# Mutating a nanobody against an Hpt domain-containing protein

Target, an Hpt domain-containing protein: MFDFTPPSEHTGFASSDAFDELRGFVEEHREGLFAAAELLGATPGLRLAQAALDGVAAPQLPTRSTMRALAGLLDLLMLEHVHDPSRIEAAQFALIDPASPVVEDICLLADGLEEALTSCQEGVAGRAAA

Starting nanobody, numbered sequentially along the chain: DVQLVESGGGSVQAGGSLRLSCAASGRTSSIKANAWFRQAPGKEREFVVAINRNRGRTSYADSVKGRFTISVDNAKDTVYLQMNSLKPEDTAVYYCAAGEFGAPWFSRYDYWGLGTQVTVSS

Computed backbone of the complex, before any changes:
């Protein structure tokens, strides 16, 4: 039996529409995001992805903690910390074949998540400026 | 379809500064990341710094952190590398690179300049 998704007729602030797009992105790419996070960050990376994606899947707008987890997940996908030898990302990055097709998969996920999060931030900034 | 031209290289004494420029032309709207790489004689090309144009986030190699600064002038489609406190080990050919993904994977830089020589004498 098909479930009806919640109505999308909510016309509140731009940030709520941007969160719906973020939720859609996360739902479409859930498995890929978990796989990339585990490859890039091992168990800590997987745990970070779990916190971020569960927070986005919740029925209310994402909490501040969820947005922080999403920013951390984006940092992971964008290789922000691979040059820090004290972080697991450095060891994980050293194991990845740069010619592997997984590299393009990660790039696509990173750019997609970046665009979705940028839209949420622009919505907040636009609301503040208006 | 994107062309990159470096300039600003030259010779300088240790402790000195140089500013490299990288002018982009062509389909520059497709560029999501810019980077600088360098290659000393007999060594493999190494990463120096990258910037994600959408986020403005930068990633520096440890060897240059605190001494080098990347910046972008979107109006001129030009990327800069300000190099301060130069050391003889910074001597290399410096290459500008650009890519269509924001993540700084070296294998994802599609466009490269021909390089500009930087020589730091002791």
């Amino acid at each position: 039996m098909f479930d009806f998704t919640p109505p999308s007729e909510h016309t509140g602030f731009a940030s709520s529409d941007a969160f719906d797009e973020l939720r859609g992105f996360v739902e479409e790419h859930r498995e890929g995001l978990f796989a990339a996070a585990e490859l890039l960050g091992a168990t800590p990376g997987l745990r970070l992805a779990q916190a971020a994606l569960d927070g986005v899947a919740a029925p209310q707008l994402p909490t501040r903690s969820t947005m922080r987890a999403l920013a951390g997940l984006l940092d992971l996908l964008m290789l922000e910390h691979v040059h820090d030898p004290s972080r697991i990302e450095a060891a994980q990055f050293a194991l990845i074949d740069p010619a592997s097709p997984v590299v393009e998969d990660i790039c696509l996920l990173a750019d997609g998540l970046e665009e979705a999060l940028t839209s949420c931030q622009e919505g907040v900034a636009g609301r503040a400026a208006a | 379809d994107v062309q990159l031209v470096e300039s600003g290289g030259g010779s300088v004494q240790a402790g000195g500064s140089l500013r490299l420029s990288c002018a982009a032309s062509g389909r520059t709207s497709s560029i999501k990341a810019n980077a600088w790489f360098r290659q000393a004689p007999g060594k493999e090309r190494e990463f120096v710094v990258a910037i994600n144009r959408n986020r403005g986030r930068t990633s520096y190699a440890d060897s240059v952190k605190g001494r080098f600064t990347i910046s972008v002038d979107n109006a001129k489609d030009t990327v800069y590398l300000q190099m301060n406190s130069l050391k003889p080990e910074d001597t290399a050919v410096y290459y500008c690179a650009a890519g269509e993904f924001g993540a700084p994977w070296f294998s994802r830089y599609d466009y490269w300049g021909l390089g500009t020589q930087v020589t730091v004498s002791s």

All structures and binding changes were predicted computationally, and none was confirmed by measurement.

## S59H and P104S

Relative to the starting binder, the first incumbent, the mutant with S to H at position 59 and P to S at position 104 was predicted to bind far worse. Binder S59 in CDR2 had grazed target H83, while P104 in CDR3 had rested on target L79. The mutant could not be placed reliably, so its contacts were unknown. Losing proline's rigid, nonpolar ring may have hurt, as may the larger histidine.

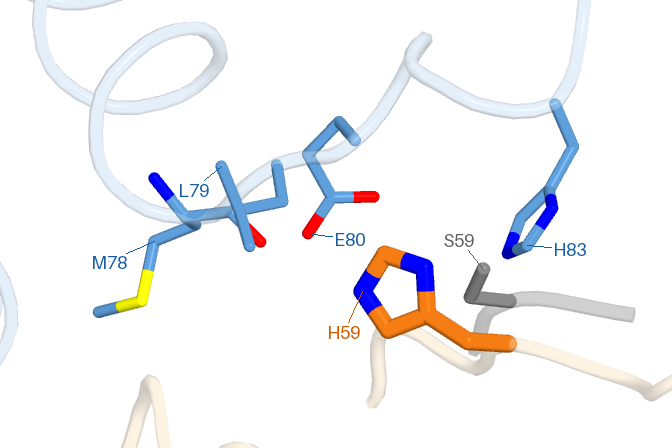
S to H at position 59, with the old side chain gray, the new one orange, and target M78, L79, E80 and H83 blue. In every panel, a dashed line is a polar contact in that particular model; some don't hold up in repeat predictions, and the text doesn't count them.

## K32N and R57Y

With K to N at position 32 and R to Y at position 57, the binder was predicted to be a far looser partner. Binder K32 in CDR1 had formed salt bridges with target D111 and E115, and R57 in CDR2 had paired with target D75 while touching E80. No dependable pose emerged. Both mutations removed positive charge facing acidic residues, a plausible cost.

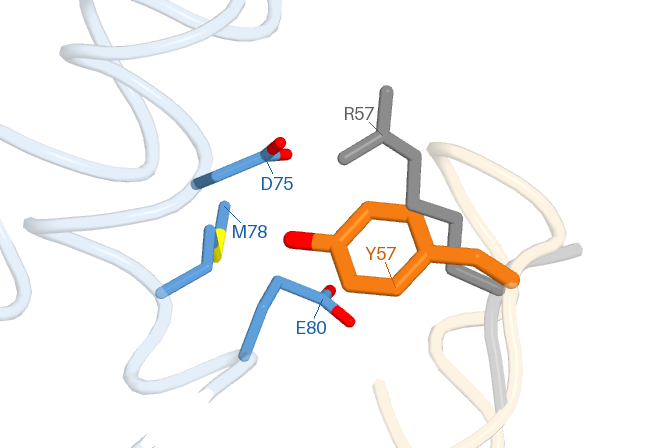
R to Y at position 57, overlaid on the incumbent's pose, with target D75, M78 and E80.

## G102R and P104E

After G to R at position 102 and P to E at position 104, computed binding went down sharply. In CDR3, the backbone of G102 had hydrogen-bonded to target D111, and P104 had covered target L79. The new arrangement was uncertain. Arginine may not have fitted where glycine sat, and glutamate offered charge to a nonpolar neighbour.

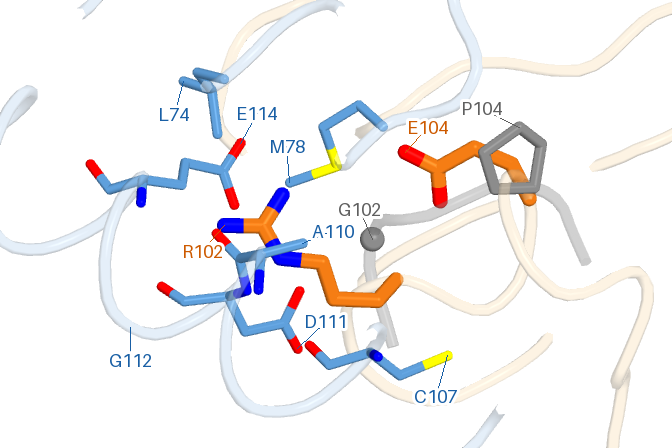
G to R at position 102 and P to E at position 104, overlaid on the incumbent's pose, near target M78, C107 and D111.

## F101M and W105I

F to M at position 101 and W to I at position 105 produced far looser predicted binding than the incumbent's. In CDR3, F101 had lain against target C107 and L108, and W105 had occupied a hydrophobic patch of target L79, F93, I96, V103, I106 and C107. The mutant lacked a trustworthy pose although both replacements were nonpolar, suggesting that shape mattered as well as hydrophobicity.

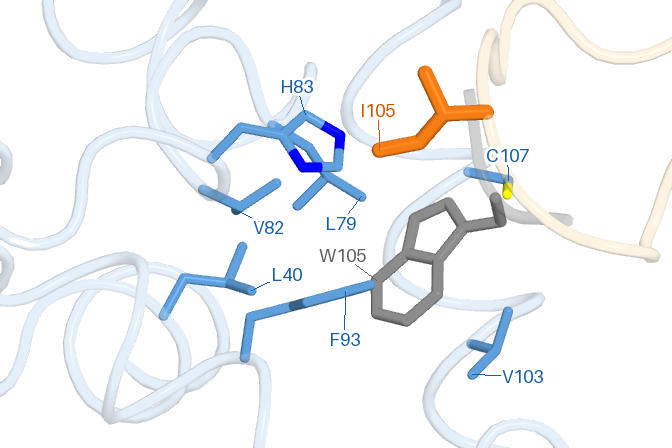
W to I at position 105, overlaid on the incumbent's pose, near target L79, F93, V103 and C107.

## K32E and N52S

Per the model, binding after K to E at position 32 and N to S at position 52 moved steeply downward. Binder K32 had paired with target D111 and E115, and N52 in CDR2 had hydrogen-bonded to target E114. The new contacts were unresolved, but glutamate would be expected to repel this acidic stretch, and serine may have been too short to reach it.

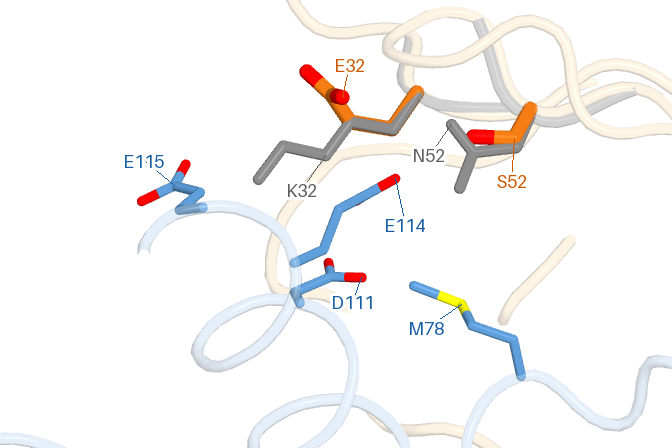
K to E at position 32 and N to S at position 52, overlaid on the incumbent's pose, near target D111, E114 and E115.

## N52Y and F101K

Relative to the incumbent, the mutant with N to Y at position 52 and F to K at position 101 was predicted to bind far worse. It had no convincing placement. A bulky ring replaced the binder's small hydrogen-bonding partner for target E114, and a charged chain replaced its ring on target C107 and L108. Either could have disrupted the fit.

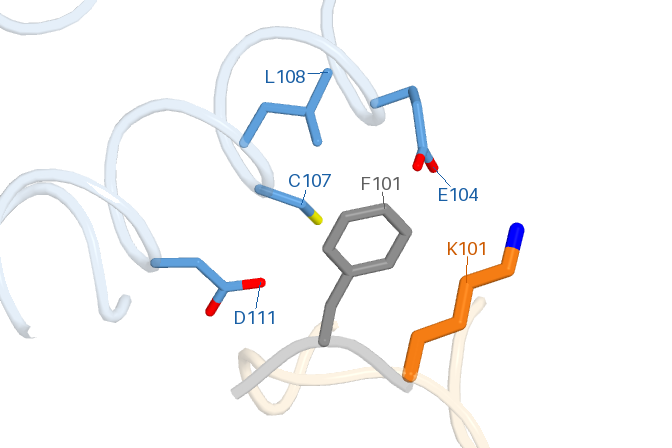
F to K at position 101, with target E104, C107, L108 and D111.

## F101R and W105G

Engineering in F to R at position 101 and W to G at position 105 gave the target a much looser predicted partner. Both binder rings had touched target C107 and its hydrophobic neighbours. No reliable complex was obtained, but glycine, having no side chain, would presumably have left the tryptophan's patch uncovered.

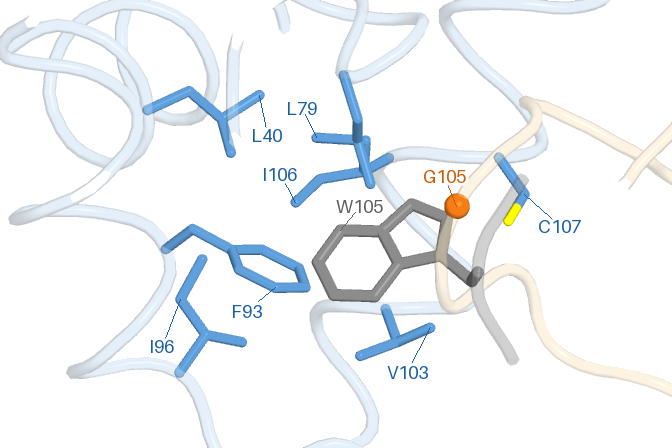
W to G at position 105, near target L79, F93, I96, V103, I106 and C107.

## K32I and W105Y

With K to I at position 32 and W to Y at position 105, modelled binding fell a long way. Isoleucine could not reproduce the lysine's salt bridges to target D111 and E115. Tyrosine kept a ring but may have brought a hydroxyl into the hydrophobic patch without a partner. With the pose undetermined, both explanations remained conjecture.

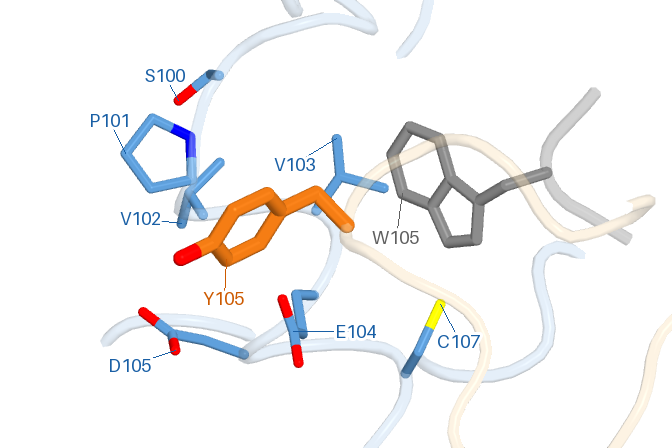
W to Y at position 105, overlaid on the incumbent's pose, near target V103, E104 and C107.

## R55H and P104K

Compared with the incumbent, R to H at position 55 and P to K at position 104 produced far looser computed binding. Binder R55 in CDR2 had lain along target L74, M78 and E114 and formed a salt bridge with D75. Histidine, shorter and mostly neutral, was unlikely to do both jobs, while lysine added charge beside target L79. The mutant's own contacts could not be established.

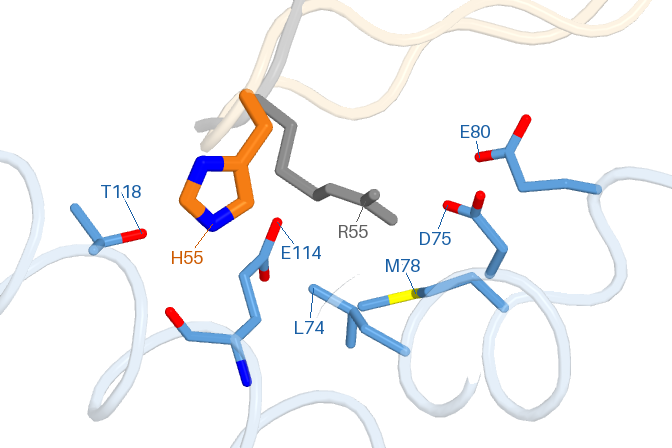
R to H at position 55, overlaid on the incumbent's pose, near target L74, D75, M78 and E114.

## N52F and F101Y

Per the model, N to F at position 52 and F to Y at position 101 moved binding far downward. No clear pose was found. Binder F52 could not make asparagine's side-chain hydrogen bond to target E114, whereas Y101 retained a ring for target C107 and L108. The first was the more drastic chemical change, but the pair did not isolate it.

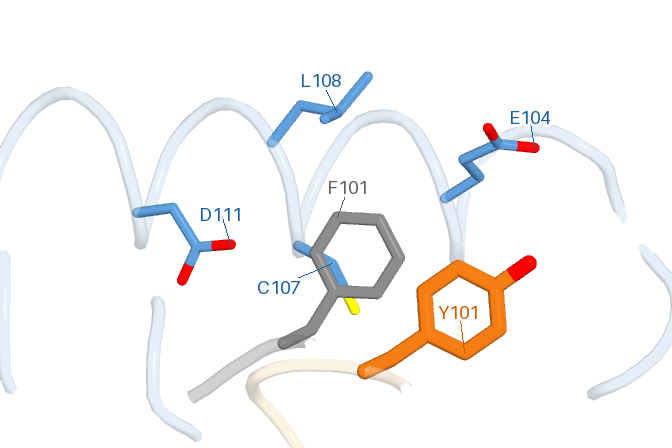
F to Y at position 101, with target E104, C107, L108 and D111.

## N54D and F101R

The mutant with N to D at position 54 and F to R at position 101 was predicted to bind far worse than the incumbent. Binder N54 in CDR2 had only brushed target E114, but aspartate there risked repulsion. Arginine again removed the ring that had met target C107 and L108. The modelled complex was too uncertain to test either idea.

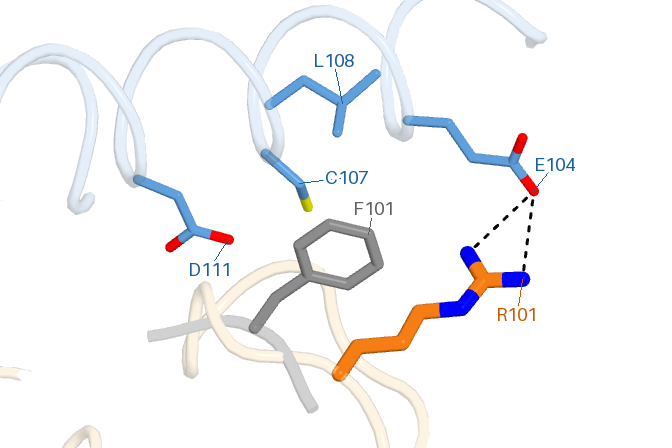
F to R at position 101, with target E104, C107, L108 and D111.

## R57E and A103S

With R to E at position 57 and A to S at position 103, the binder became a far looser partner in the prediction. Glutamate reversed a charge facing target D75 and E80, and serine added a hydroxyl where CDR3 had pressed on target M78. Repulsion and poorer nonpolar packing were both plausible, though no credible pose showed either.

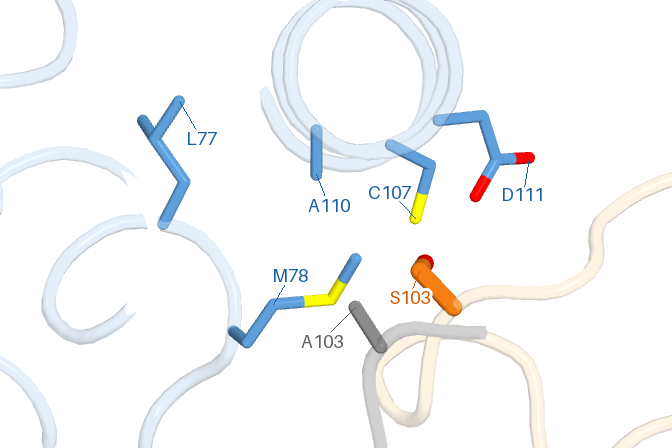
A to S at position 103, near target L77, M78, C107 and A110.

## R57S and W105F

After R to S at position 57 and W to F at position 105, predicted binding went up. Binder S57 gave up the arginine's salt bridge to target D75 and hydrogen-bonded to target E80. Binder F105 reached the same target residues as tryptophan: L79, F93, I96, V103, I106 and C107.

Positive charge at position 57 was therefore dispensable in this setting. The patch seemed to suit a ring without a hydroxyl, although the earlier tyrosine had come with a second mutation. Neither change could be credited alone, and both were carried forward in the new incumbent.

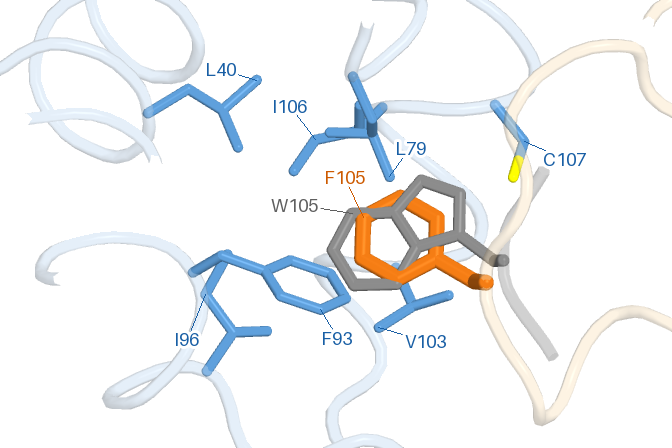
W to F at position 105, near target L79, F93, I96, V103, I106 and C107.

## S59W and R108G

S to W at position 59 and R to G at position 108 produced far looser modelled binding than the new incumbent's. Binder S59 had skimmed target L79 and H83; W59 packed against L79 and hydrogen-bonded to its backbone. In CDR3, however, G108 lost the arginine's hold on target V103 and C107.

Elsewhere, binder K32 lost its salt bridge to target D111, and framework residues F47 and D62 came away from target H83 and P85, respectively. A local gain had apparently been outweighed across the interface, and the incumbent stayed.

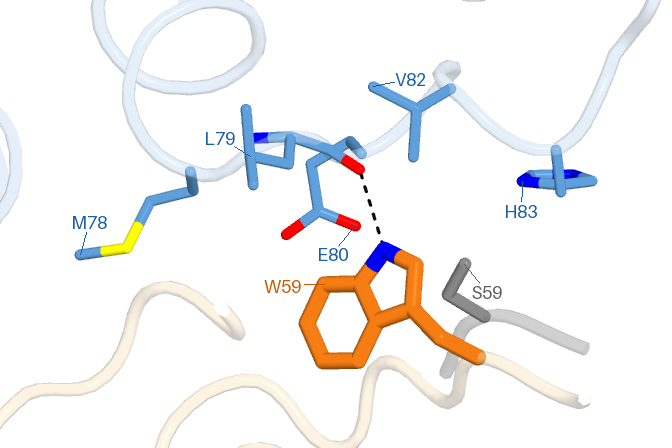
S to W at position 59, near target M78, L79, E80 and H83.

## F101Y and Y109F

Per the model, binding after F to Y at position 101 and Y to F at position 109 moved upward. Binder Y101 kept the packing on target C107 and L108 and added a hydrogen bond to target E104. Position 109 in CDR3 made no lasting contact before or after.

The added hydroxyl was the likelier explanation, though an indirect effect of F109 remained possible. The result also suggested that phenylalanine at position 52 had been the trouble in the earlier Y101 mutant, albeit on a different background. Both mutations joined the incumbent.

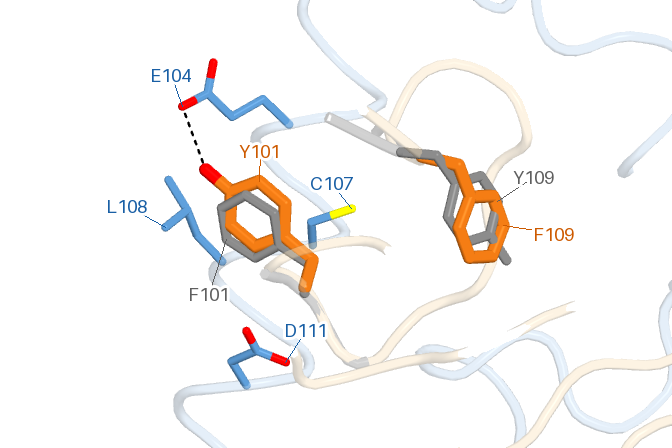
F to Y at position 101 and Y to F at position 109, with target E104, C107, L108 and D111.

## F106P and D110G

Relative to the incumbent, the mutant with F to P at position 106 and D to G at position 110 was predicted to bind better. Neither CDR3 position had touched the target consistently. Afterwards, binder P106 just reached target F93, binder G110 remained out of steady contact, and Y101 gained packing against target E104.

These small changes did not fully explain the result. Proline restricts a backbone and glycine frees it, so the loop may have settled more favourably. Both mutations were kept.

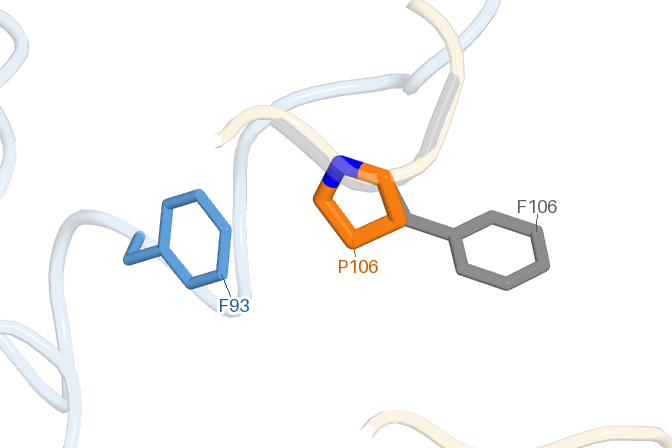
F to P at position 106, with target F93.

## E100K and P104F

With E to K at position 100 and P to F at position 104, the binder was predicted to be an essentially unchanged partner. Position 100 in CDR3 only grazed target D111 with either charge. Binder F104 kept the contact with target L79, added E80, and formed a backbone-to-backbone hydrogen bond with target M78.

Binder S59 also gained packing and a hydrogen bond to the backbone of target E80, and P106 settled against target F93. The extra contacts brought no clear predicted benefit, for no evident reason, so the incumbent was retained.

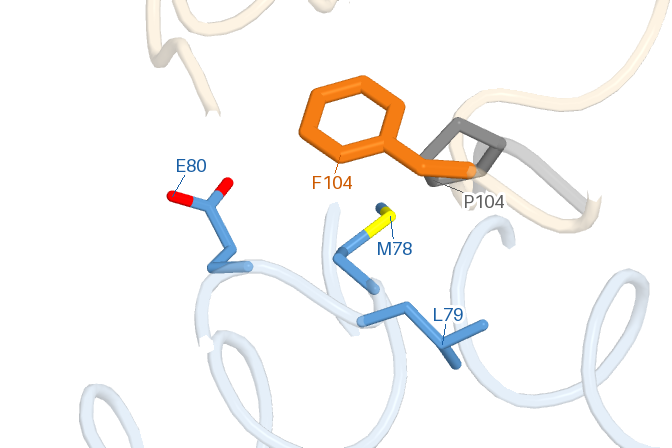
P to F at position 104, with target M78, L79 and E80.

## The final design

The best design overall: DVQLVESGGGSVQAGGSLRLSCAASGRTSSIKANAWFRQAPGKEREFVVAINRNRGSTSYADSVKGRFTISVDNAKDTVYLQMNSLKPEDTAVYYCAAGEYGAPFPSRFGYWGLGTQVTVSS

It carried R to S at position 57, F to Y at position 101, W to F at position 105, F to P at position 106, Y to F at position 109 and D to G at position 110. It was predicted to bind far better than the start, with a confidently modelled interface.

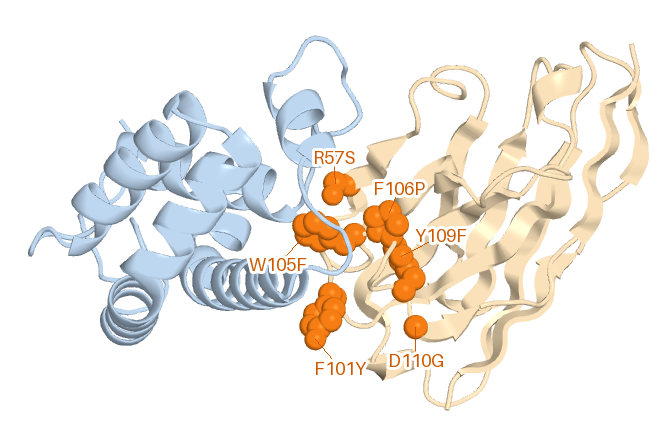
The final complex, with the target pale blue, the binder pale orange and side chains that differ from the start as orange spheres.

## What this target wanted

The predictions favoured a hydrophobic CDR3 core. Binder F105 covered the target patch around L79, F93 and V103, while Y101 combined a ring on target C107 and L108 with a hydrogen bond to E104. Binder A103 and P104 met target M78 and L79, with phenylalanine also tolerated at 104. The backbone of G102 bonded to target D111, S107 engaged target P98, and the long R108 side chain lay on target V103 and C107.

Around that core, they favoured positive or polar partners for the target's acids: binder K32 for D111, R55 for D75 and E80, and the small S57 for E80. Framework F47 and K65 met target H83, and D62 met target P85.

They disfavoured mutants that put acids opposite acids, removed the charge at binder position 32 or 55, lost the ring at 101 or 105, placed bulk at 52 or 102, or made 104 polar. Because every mutation came paired with another, these were tendencies inferred from combinations, and each would need testing alone.